# A nanobody at the helix and loop surface of a TlpA family reductase

An arginine on a short helix was the most distinctive residue of the site examined here, where loops of a nanobody (VHH) met a TlpA family protein disulfide reductase from Comamonadaceae. Every structure described below was a model, and every effect on binding came from calculation rather than experiment.

Target sequence: MEQVELVNGQPVDLNQYAGKPLVIYFGADWCAPCVANGRPAVIDAFNKYQARGLQVLFVDLDDPFKFRGKKINESRELGLPIAMRAAPAAGREKMRQFDFGTFGRIQVVPTAIVLNREGKVVAKIEQGTRLRDELDGAVAPLMR

Starting nanobody sequence: EVQLVESGGGLVQAGGSLRLSCVASGIDVSKYALAWYRQPPGNERDWVATINPKYINYADSVKGRFTVSRDNAKNTLYLQMNSLEPEDTATYYCWDYFDFIWGQGTLVTVSS

Modelled complex:
């Protein structure tokens, strides 16, 4: 996660999620399926499973020069972590692909990656219309 | 700068009720998320509840007994605790995730 940072100024540190199930969600405001389906589905999953330890991290792929202020406000309203690309060194021109190392290449949005309590990827969900059902199917078994 | 000040803690008998307050400044409780945590003696802080404009979530251990609410005119968050048990004994904290700010805490002791 070296290519992104939280909009509240804290670094993205996946070690803080050790021992807890985690959903990492990749989306953007320019992405209609993200706005209509993906992001609401992840928020709903968090609300449903937070009591069982579910954590969520939003990675927003919008242009940080234009959208950081909006994402700061959204992170404050939700009380949830939102990451964006790091400042200008991350490339201000069109991005060809994301490579998040352990999580592989993220080329489409919305994408949700589900990690178990051991930090292993157990699902990678790349469809917007069925994301809610597939996310619940991947997360519910982790809530034991 | 965000400041959170908890109050309302004290000694209460099991089965009793207590209301905690978190007076906030530098953050609008009507718009932004805040949470309650508690730290039992000798233990780590445990999540109790979170509130934002659209959602309220509770830890399983407190559902049905604790209620979070707010008074927007006083910029204050409340935690109503009913049916208290000795296991609820803890220092209770208000938490602002975004600014990484804790209150000083208020001690609740539940005697049997």
């Amino acid at each position: 996660m070296e290519q992104v940072e939280l909009v509240n100024g804290q670094p993205v540190d996946l070690n803080q999620y050790a021992g807890k199930p985690l959903v990492i969600y990749f989306g953007a405001d320019w992405c209609a399926p993200c706005v209509a389906n993906g992001r609401p589905a992840v928020i709903d999953a968090f609300n449903k499973y937070q009591a069982r330890g579910l954590q969520v991290l939003f990675v927003d792929l919008d242009d940080p020069f234009k959208f950081r202020g909006k994402k700061i406000n959204e992170s404050r309203e939700l009380g949830l972590p939102i990451a964006m690309r790091a400042a200008p060194a991350a490339g201000r021109e069109k991005m060809r692909q994301f490579d998040f190392g352990t999580f592989g290449r993220i080329q489409v949005v919305p994408t949700a990656i589900v990690l178990n309590r051991e930090g292993k990827v157990v699902a990678k969900i790349e469809q917007g219309t069925r994301l809610r059902d597939e996310l619940d199917g991947a997360v519910a078994p982790l809530m034991r | 700068e965000v400041q959170l000040v908890e109050s309302g803690g004290g000694l209460v008998q099991a089965g009793g009720s207590l209301r905690l307050s978190c007076v906030a400044s530098g953050i609008d409780v009507s718009k932004y998320a805040l949470a309650w945590y508690r730290q039992p003696p000798g233990n780590e802080r445990d999540w109790v509840a979170t509130i934002n404009p659209k959602y309220i979530n509770y830890a399983d251990s407190v559902k049905g007994r604790f209620t979070v609410s707010r008074d927007n005119a006083k910029n204050t968050l409340y935690l109503q605790m009913n049916s208290l048990e000795p296991e609820d004994t803890a220092t209770y904290y208000c938490w602002d995730y975004f600014d990484f700010i804790w209150g000083q805490g208020t001690l609740v002791t539940v005697s049997s």

Residues were numbered sequentially along each chain, without an antibody numbering scheme. The arginine was target R76. In the starting model it lay against binder Y32, shared a backbone hydrogen bond with binder A33 and formed a salt bridge with binder D99. Binder F98 sat between this helix and the target loop bearing V7 and N8, while binder Y97 covered target G79, L80 and P81. Along a second target helix, binder Y55 and N57 met target N47, and the framework residues W47 and D60 reached the stretch from target Q50 to R52. Each mutant was made from the running best, initially this starting design, and compared with it.

## The helix around target R76

Bearing the P53->K substitution in CDR2, the binder was predicted to bind the target more strongly. The proline had only grazed target E77. The lysine lay against that glutamate, formed a salt bridge with it and added a hydrogen bond between the two backbones. Proline has neither a charge nor a backbone NH to donate, so the gain plausibly came from both the side chain and the main chain. Binder A33, N52 and K54 also settled against target L78, although binder Y55 lost touch with target I43. This mutant became the running best, and K53 was carried forward.

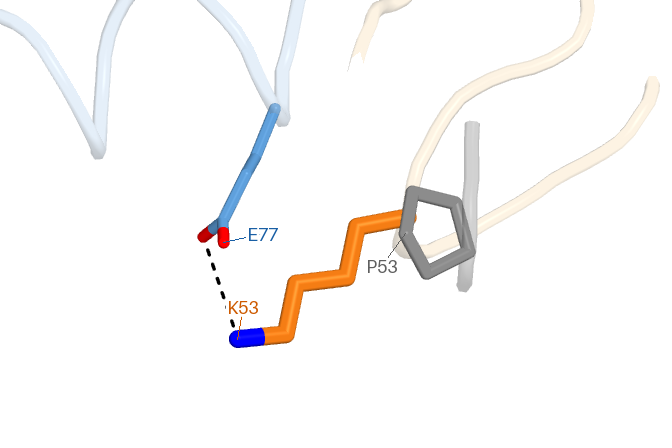
P53->K beside target E77, with the old side chain in gray, the new one in orange and the target's residues in blue. Only one of the repeated predictions is pictured each time, with dashes for its possible hydrogen bonds; some don't hold up in repeat predictions, and the text doesn't count them.

The computed verdict on F98->R, in CDR3, was greatly reduced binding. The phenylalanine had nestled among target V7, N8, I72, S75 and R76, with its backbone hydrogen-bonded to N8. The arginine mutant could not be placed reliably on the target, so its contacts were unknown. A flexible, charged chain was probably a poor replacement for a flat ring fitted between valine, isoleucine and the stem of another arginine.

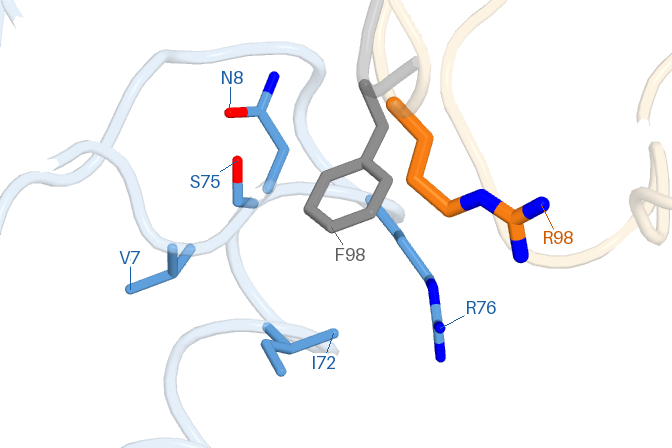
F98->R laid onto the earlier design's pose, among target V7, N8, I72, S75 and R76.

## The flanks of the site and the CDR3 pocket

Against the running best, Y32->F/N57->D likely lost by a wide margin on predicted binding. In CDR1, the phenylalanine still leaned on target R76 but lacked the tyrosine's hydrogen bond to it. In CDR2, binder N57 had hydrogen-bonded to both the side chain and the backbone of target N47, whereas the aspartate scarcely reached that residue. Binder W47 and Y55 gained hydrogen bonds to the same target helix, and binder T50 lost one. Each substitution removed a hydrogen-bond donor, and either or both could have caused the decline.

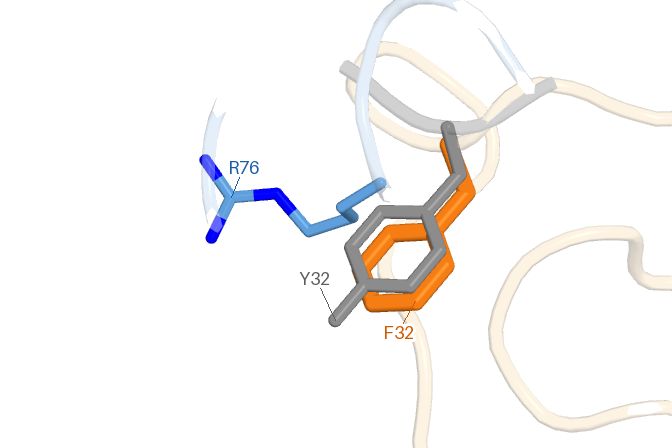
Y32->F next to target R76.

With Y97->F/F98->H, the binder was expected to bind far less strongly. Binder Y97 had rested on target G79 and hydrogen-bonded to target Q50, while F98 had filled the pocket beside target I72. No trustworthy arrangement of the complex emerged for the mutant. The pair removed a hydroxyl from one ring and made the other smaller and more polar, and the two effects could not be separated.

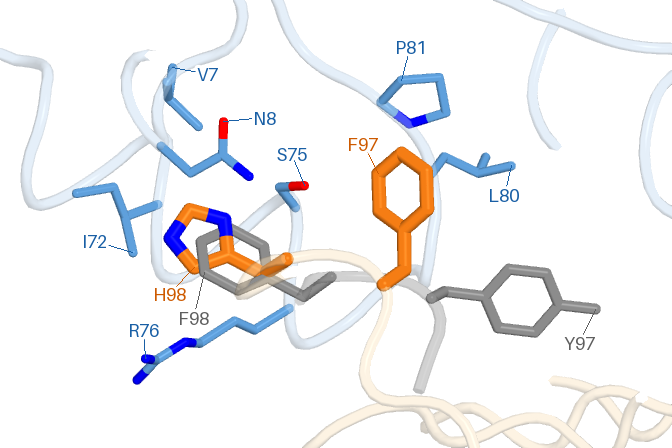
Y97->F/F98->H with target V7, N8, I72, S75, R76, L80 and P81.

The modelled verdict on N57->Y was reduced binding. The tyrosine lay against target N47 and kept a hydrogen bond to it, but no longer bonded to its backbone. Nearby, binder N52 lost its hydrogen bond to the backbone of target L78, and binder Y55 drew away from target N47. The hydrogen bond to target Q50 passed from binder T50 to binder W47. The large ring may have unsettled its CDR2 neighbours, costing more than its own contact supplied.

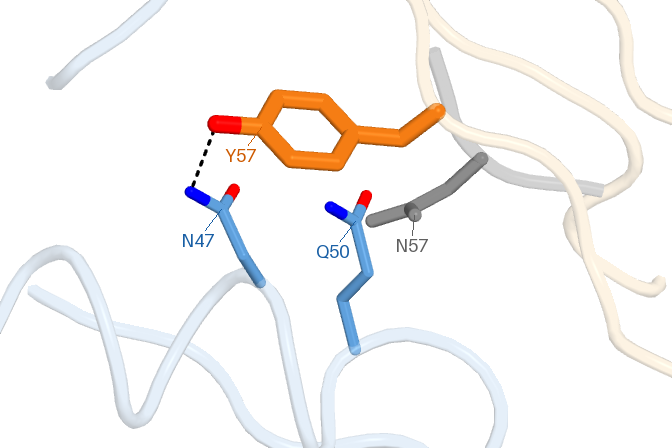
N57->Y beside target N47 and Q50.

Against the running best, A33->N/F98->Q was predicted to lose heavily. Binder A33 had touched target L78 while pairing its backbone with that of target R76, and the mutant yielded no dependable model of the complex. An asparagine may have crowded that close approach, and a glutamine offered the neighbouring pocket no aromatic face. Since both changed at once, neither could be blamed individually.

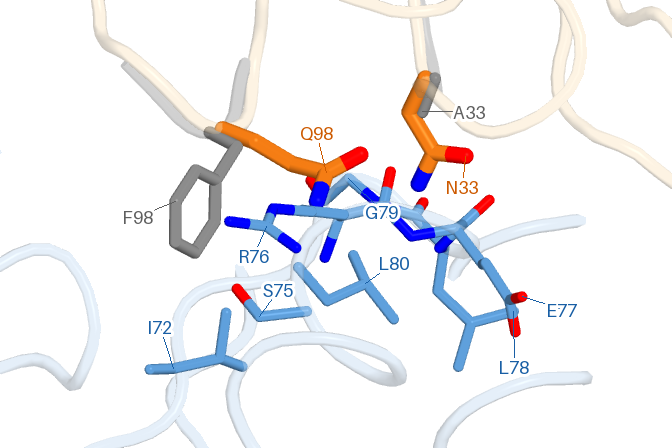
A33->N/F98->Q laid onto the earlier design's pose, with target I72 and the stretch from S75 to L80.

## Around target N47, Q50 and the G79 loop

Bearing T50->I/Y55->E, the binder was computed to bind much less strongly. Binder T50 had hydrogen-bonded to target Q50, whereas the isoleucine, which has no hydroxyl, only brushed target Q50, L78 and G79. The glutamate kept the tyrosine's contact with target N47 and added a hydrogen bond. Elsewhere, binder N57 lost its bond to the backbone of target N47, binder Y97 exchanged its bond to target Q50 for contact with L80, and binder Y32 shifted its hydrogen bond from target R76 to N73. A greasy group beside a polar amide, or a charge in place of an aromatic ring, might each have been responsible.

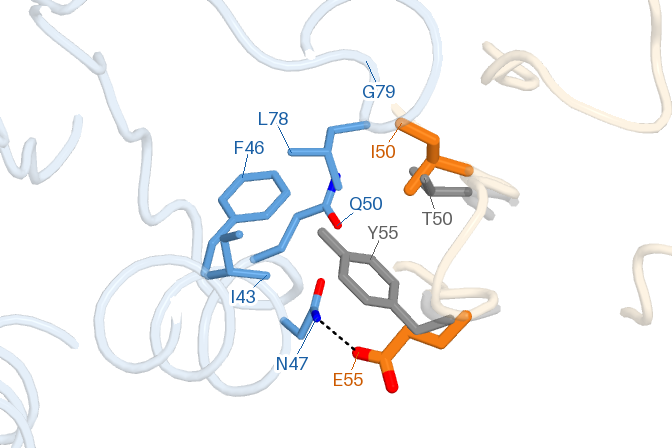
T50->I/Y55->E near target I43, F46, N47, Q50, L78 and G79.

The predicted verdict on N57->Q/Y58->M was essentially unchanged binding, and the running best was retained. The glutamine preserved the amide chemistry of asparagine, lying against target N47 and bonding to its backbone. Binder Y58 had only skimmed target A51, and the methionine made no lasting contact. Binder T50 lost its hydrogen bond to target Q50, while binder W47 gained one there and Y55 gained one to target N47. These exchanges may simply have balanced out.

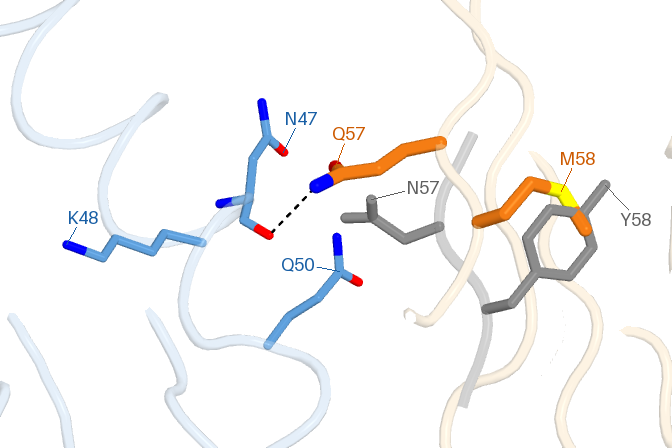
N57->Q/Y58->M beside target N47, K48 and Q50.

Against the running best, Y97->H likely lost on modelled binding. The histidine spread over target G79, L80 and P81 but did not reproduce the tyrosine's hydrogen bond to target Q50. Binder D99 regained its salt bridge with target R76, and binder Y32 met target E77. However, Y32 lost its bond to R76, and binder A33 and F100 parted from target L78 and L6, respectively. The smaller, more polar ring probably covered this nonpolar loop less effectively, even though it touched more of its residues.

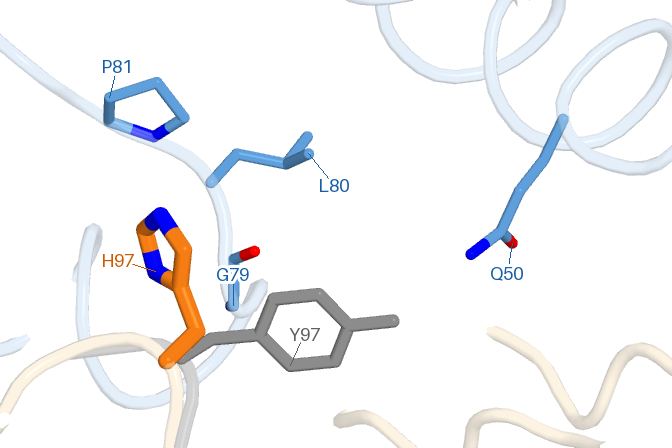
Y97->H with target Q50, G79, L80 and P81.

## From target L78 to the pocket beside I72

Carrying K31->R/N52->K, the binder was predicted to bind less strongly. Binder position 31 remained at the fringe of target R76 and E77. The lysine at binder position 52 kept the asparagine's contact with target L78, including the bond to its backbone, and reached a new hydrogen-bond partner in target N47. However, binder K53 lost its backbone bond and close contact with target E77, and binder A33 left L78. The new bond thus appeared to come at the expense of the neighbouring contacts, although this pair alone could not show which substitution was the cause.

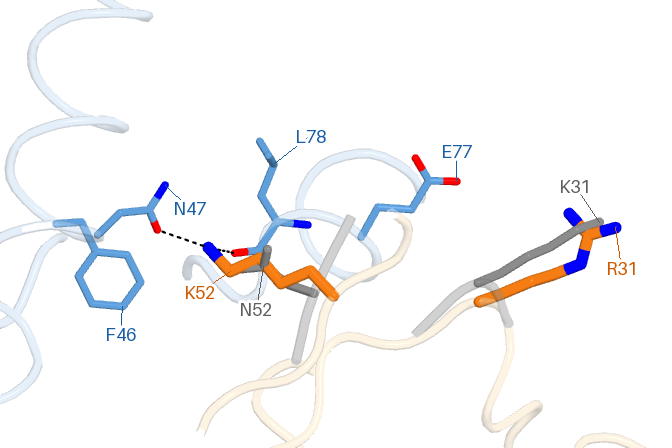
K31->R/N52->K with target F46, N47, E77 and L78.

The computed verdict on F98->W was sharply reduced binding. Tryptophan preserved aromatic character, yet the mutant had no credible placement on the target. The space that phenylalanine occupied between target V7, N8, I72, S75 and R76 was probably too confined for a double ring, suggesting that shape mattered there as well as chemistry.

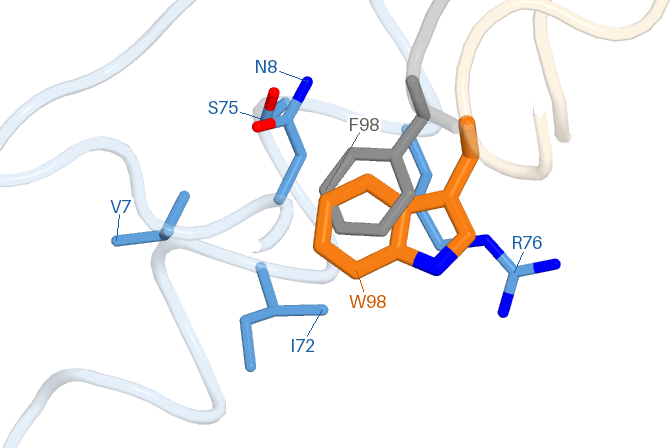
F98->W among target V7, N8, I72, S75 and R76.

Against the running best, N57->H likely tied on predicted binding and was not carried forward. The histidine rested against target N47 without the asparagine's hydrogen bonds. The bonds from binder Y32 to target R76 and from binder T50 to target Q50 also disappeared. The contacts did not explain the tie, but it suggested that these bonds were dispensable and that position 57 accepted a neutral polar residue smaller than tyrosine.

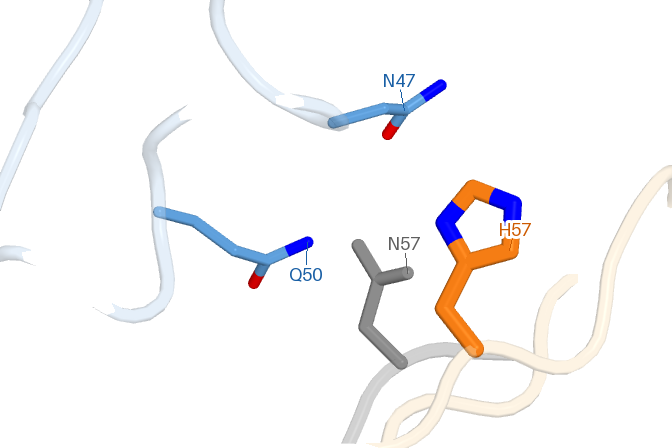
N57->H beside target N47 and Q50.

Bearing A33->I, the binder was expected to bind far less strongly, and the modelling did not settle on a reliable complex. The alanine had sat against target L78, close enough for the binder's backbone to bond with that of target R76. Isoleucine might seem a natural partner for leucine, but its branched side chain probably held the two backbones apart. A shortage of room would also fit the earlier mutant containing A33->N.

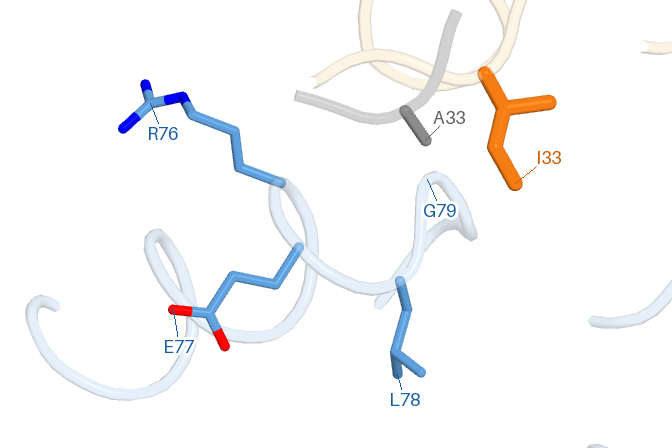
A33->I against target R76, E77, L78 and G79.

## The rim and the loop around target N8

The modelled verdict on K31->R alone was no appreciable change in binding, leaving the running best in place. Both residues carried a positive charge and had only glancing contact with target R76 and E77. By inference, the loss seen with K31->R/N52->K arose mainly from the lysine at binder position 52.

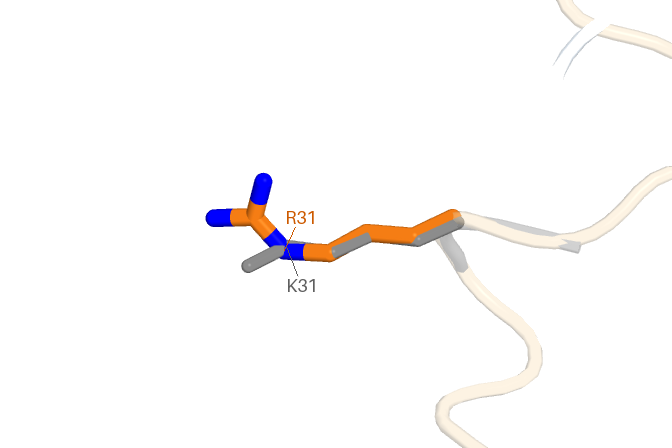
K31->R, with no target residue near enough to be drawn.

Against the running best, Y58->K/F100->N likely won on predicted binding. Like the tyrosine, the lysine only skimmed target A51. Binder F100 had leaned on target L6 and Q10, whereas the asparagine had no persistent partner. Binder Y32 moved its hydrogen bond from target R76 to N73 and came against E77, and binder Y97 gave up its bond to target Q50 while gaining contact with L80. Removing peripheral rings may have let the central residues seat better, but similar shifts had accompanied the loss with T50->I/Y55->E, so the contacts did not clearly explain the gain. Neither substitution could be credited alone, and both entered the new running best.

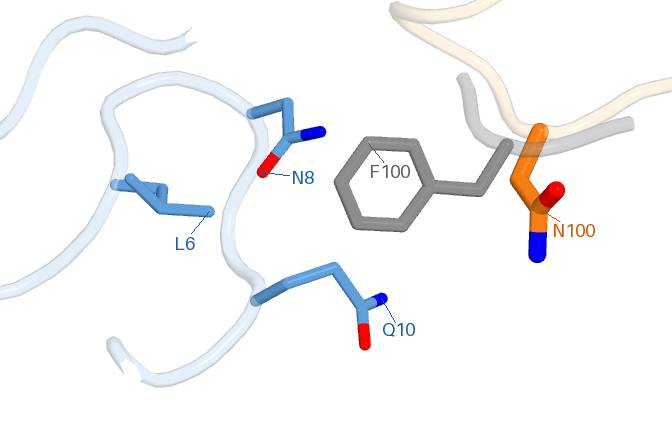
F100->N near target L6, N8 and Q10.

With F98->L, the binder was computed to bind much less strongly, and its position on the target could not be established. Leucine kept the hydrophobic character of phenylalanine but presumably could not match its flat surface against target V7, N8, I72, S75 and R76. Together with the arginine and tryptophan results, this pointed to a pocket selective for the size and shape of a phenyl ring.

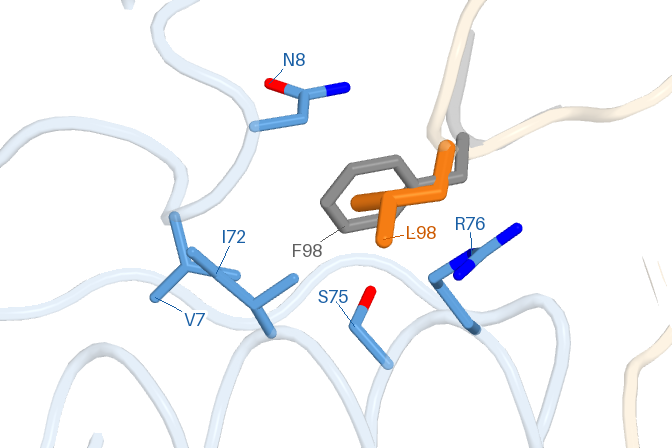
F98->L among target V7, N8, I72, S75 and R76.

## The interface as a whole

The best design overall carried P53->K/Y58->K/F100->N. It was predicted to bind far more strongly than the starting nanobody, and its interface was modelled with confidence.

Final nanobody sequence: EVQLVESGGGLVQAGGSLRLSCVASGIDVSKYALAWYRQPPGNERDWVATINKKYINKADSVKGRFTVSRDNAKNTLYLQMNSLEPEDTATYYCWDYFDNIWGQGTLVTVSS

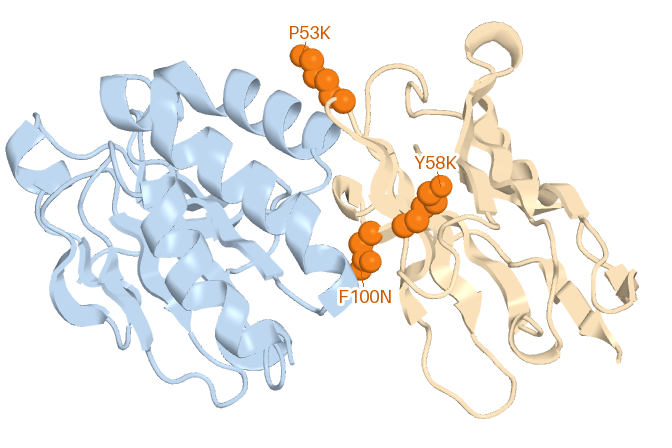
The final complex, with the target in pale blue, the binder in pale orange and the side chains that differ from the start as orange spheres.

The predictions favored a binder built around the target stretch from I72 to P81. They called for phenylalanine at binder position 98, a residue as small as alanine at 33, lysine at 53 to pair with target E77, and tyrosine rather than histidine at 97 over the G79 loop. Asparagine appeared preferable to lysine at binder position 52, beside target L78. Position 57 accepted neutral polar residues of moderate size against target N47, while position 31 took either lysine or arginine. Lysine at 58 and asparagine at 100 were favored as a pair.

Binder Y32, T50 and Y55 were best retained, although they had been changed only in double mutants, and the salt bridges from binder D60 to target R52 and from binder D99 to target R76 went untested. The changes to avoid, on these predictions, were any of the tested replacements for F98, added bulk at 33, tyrosine at 57, and new hydrogen bonds gained at the cost of the close fit along target R76, E77 and L78.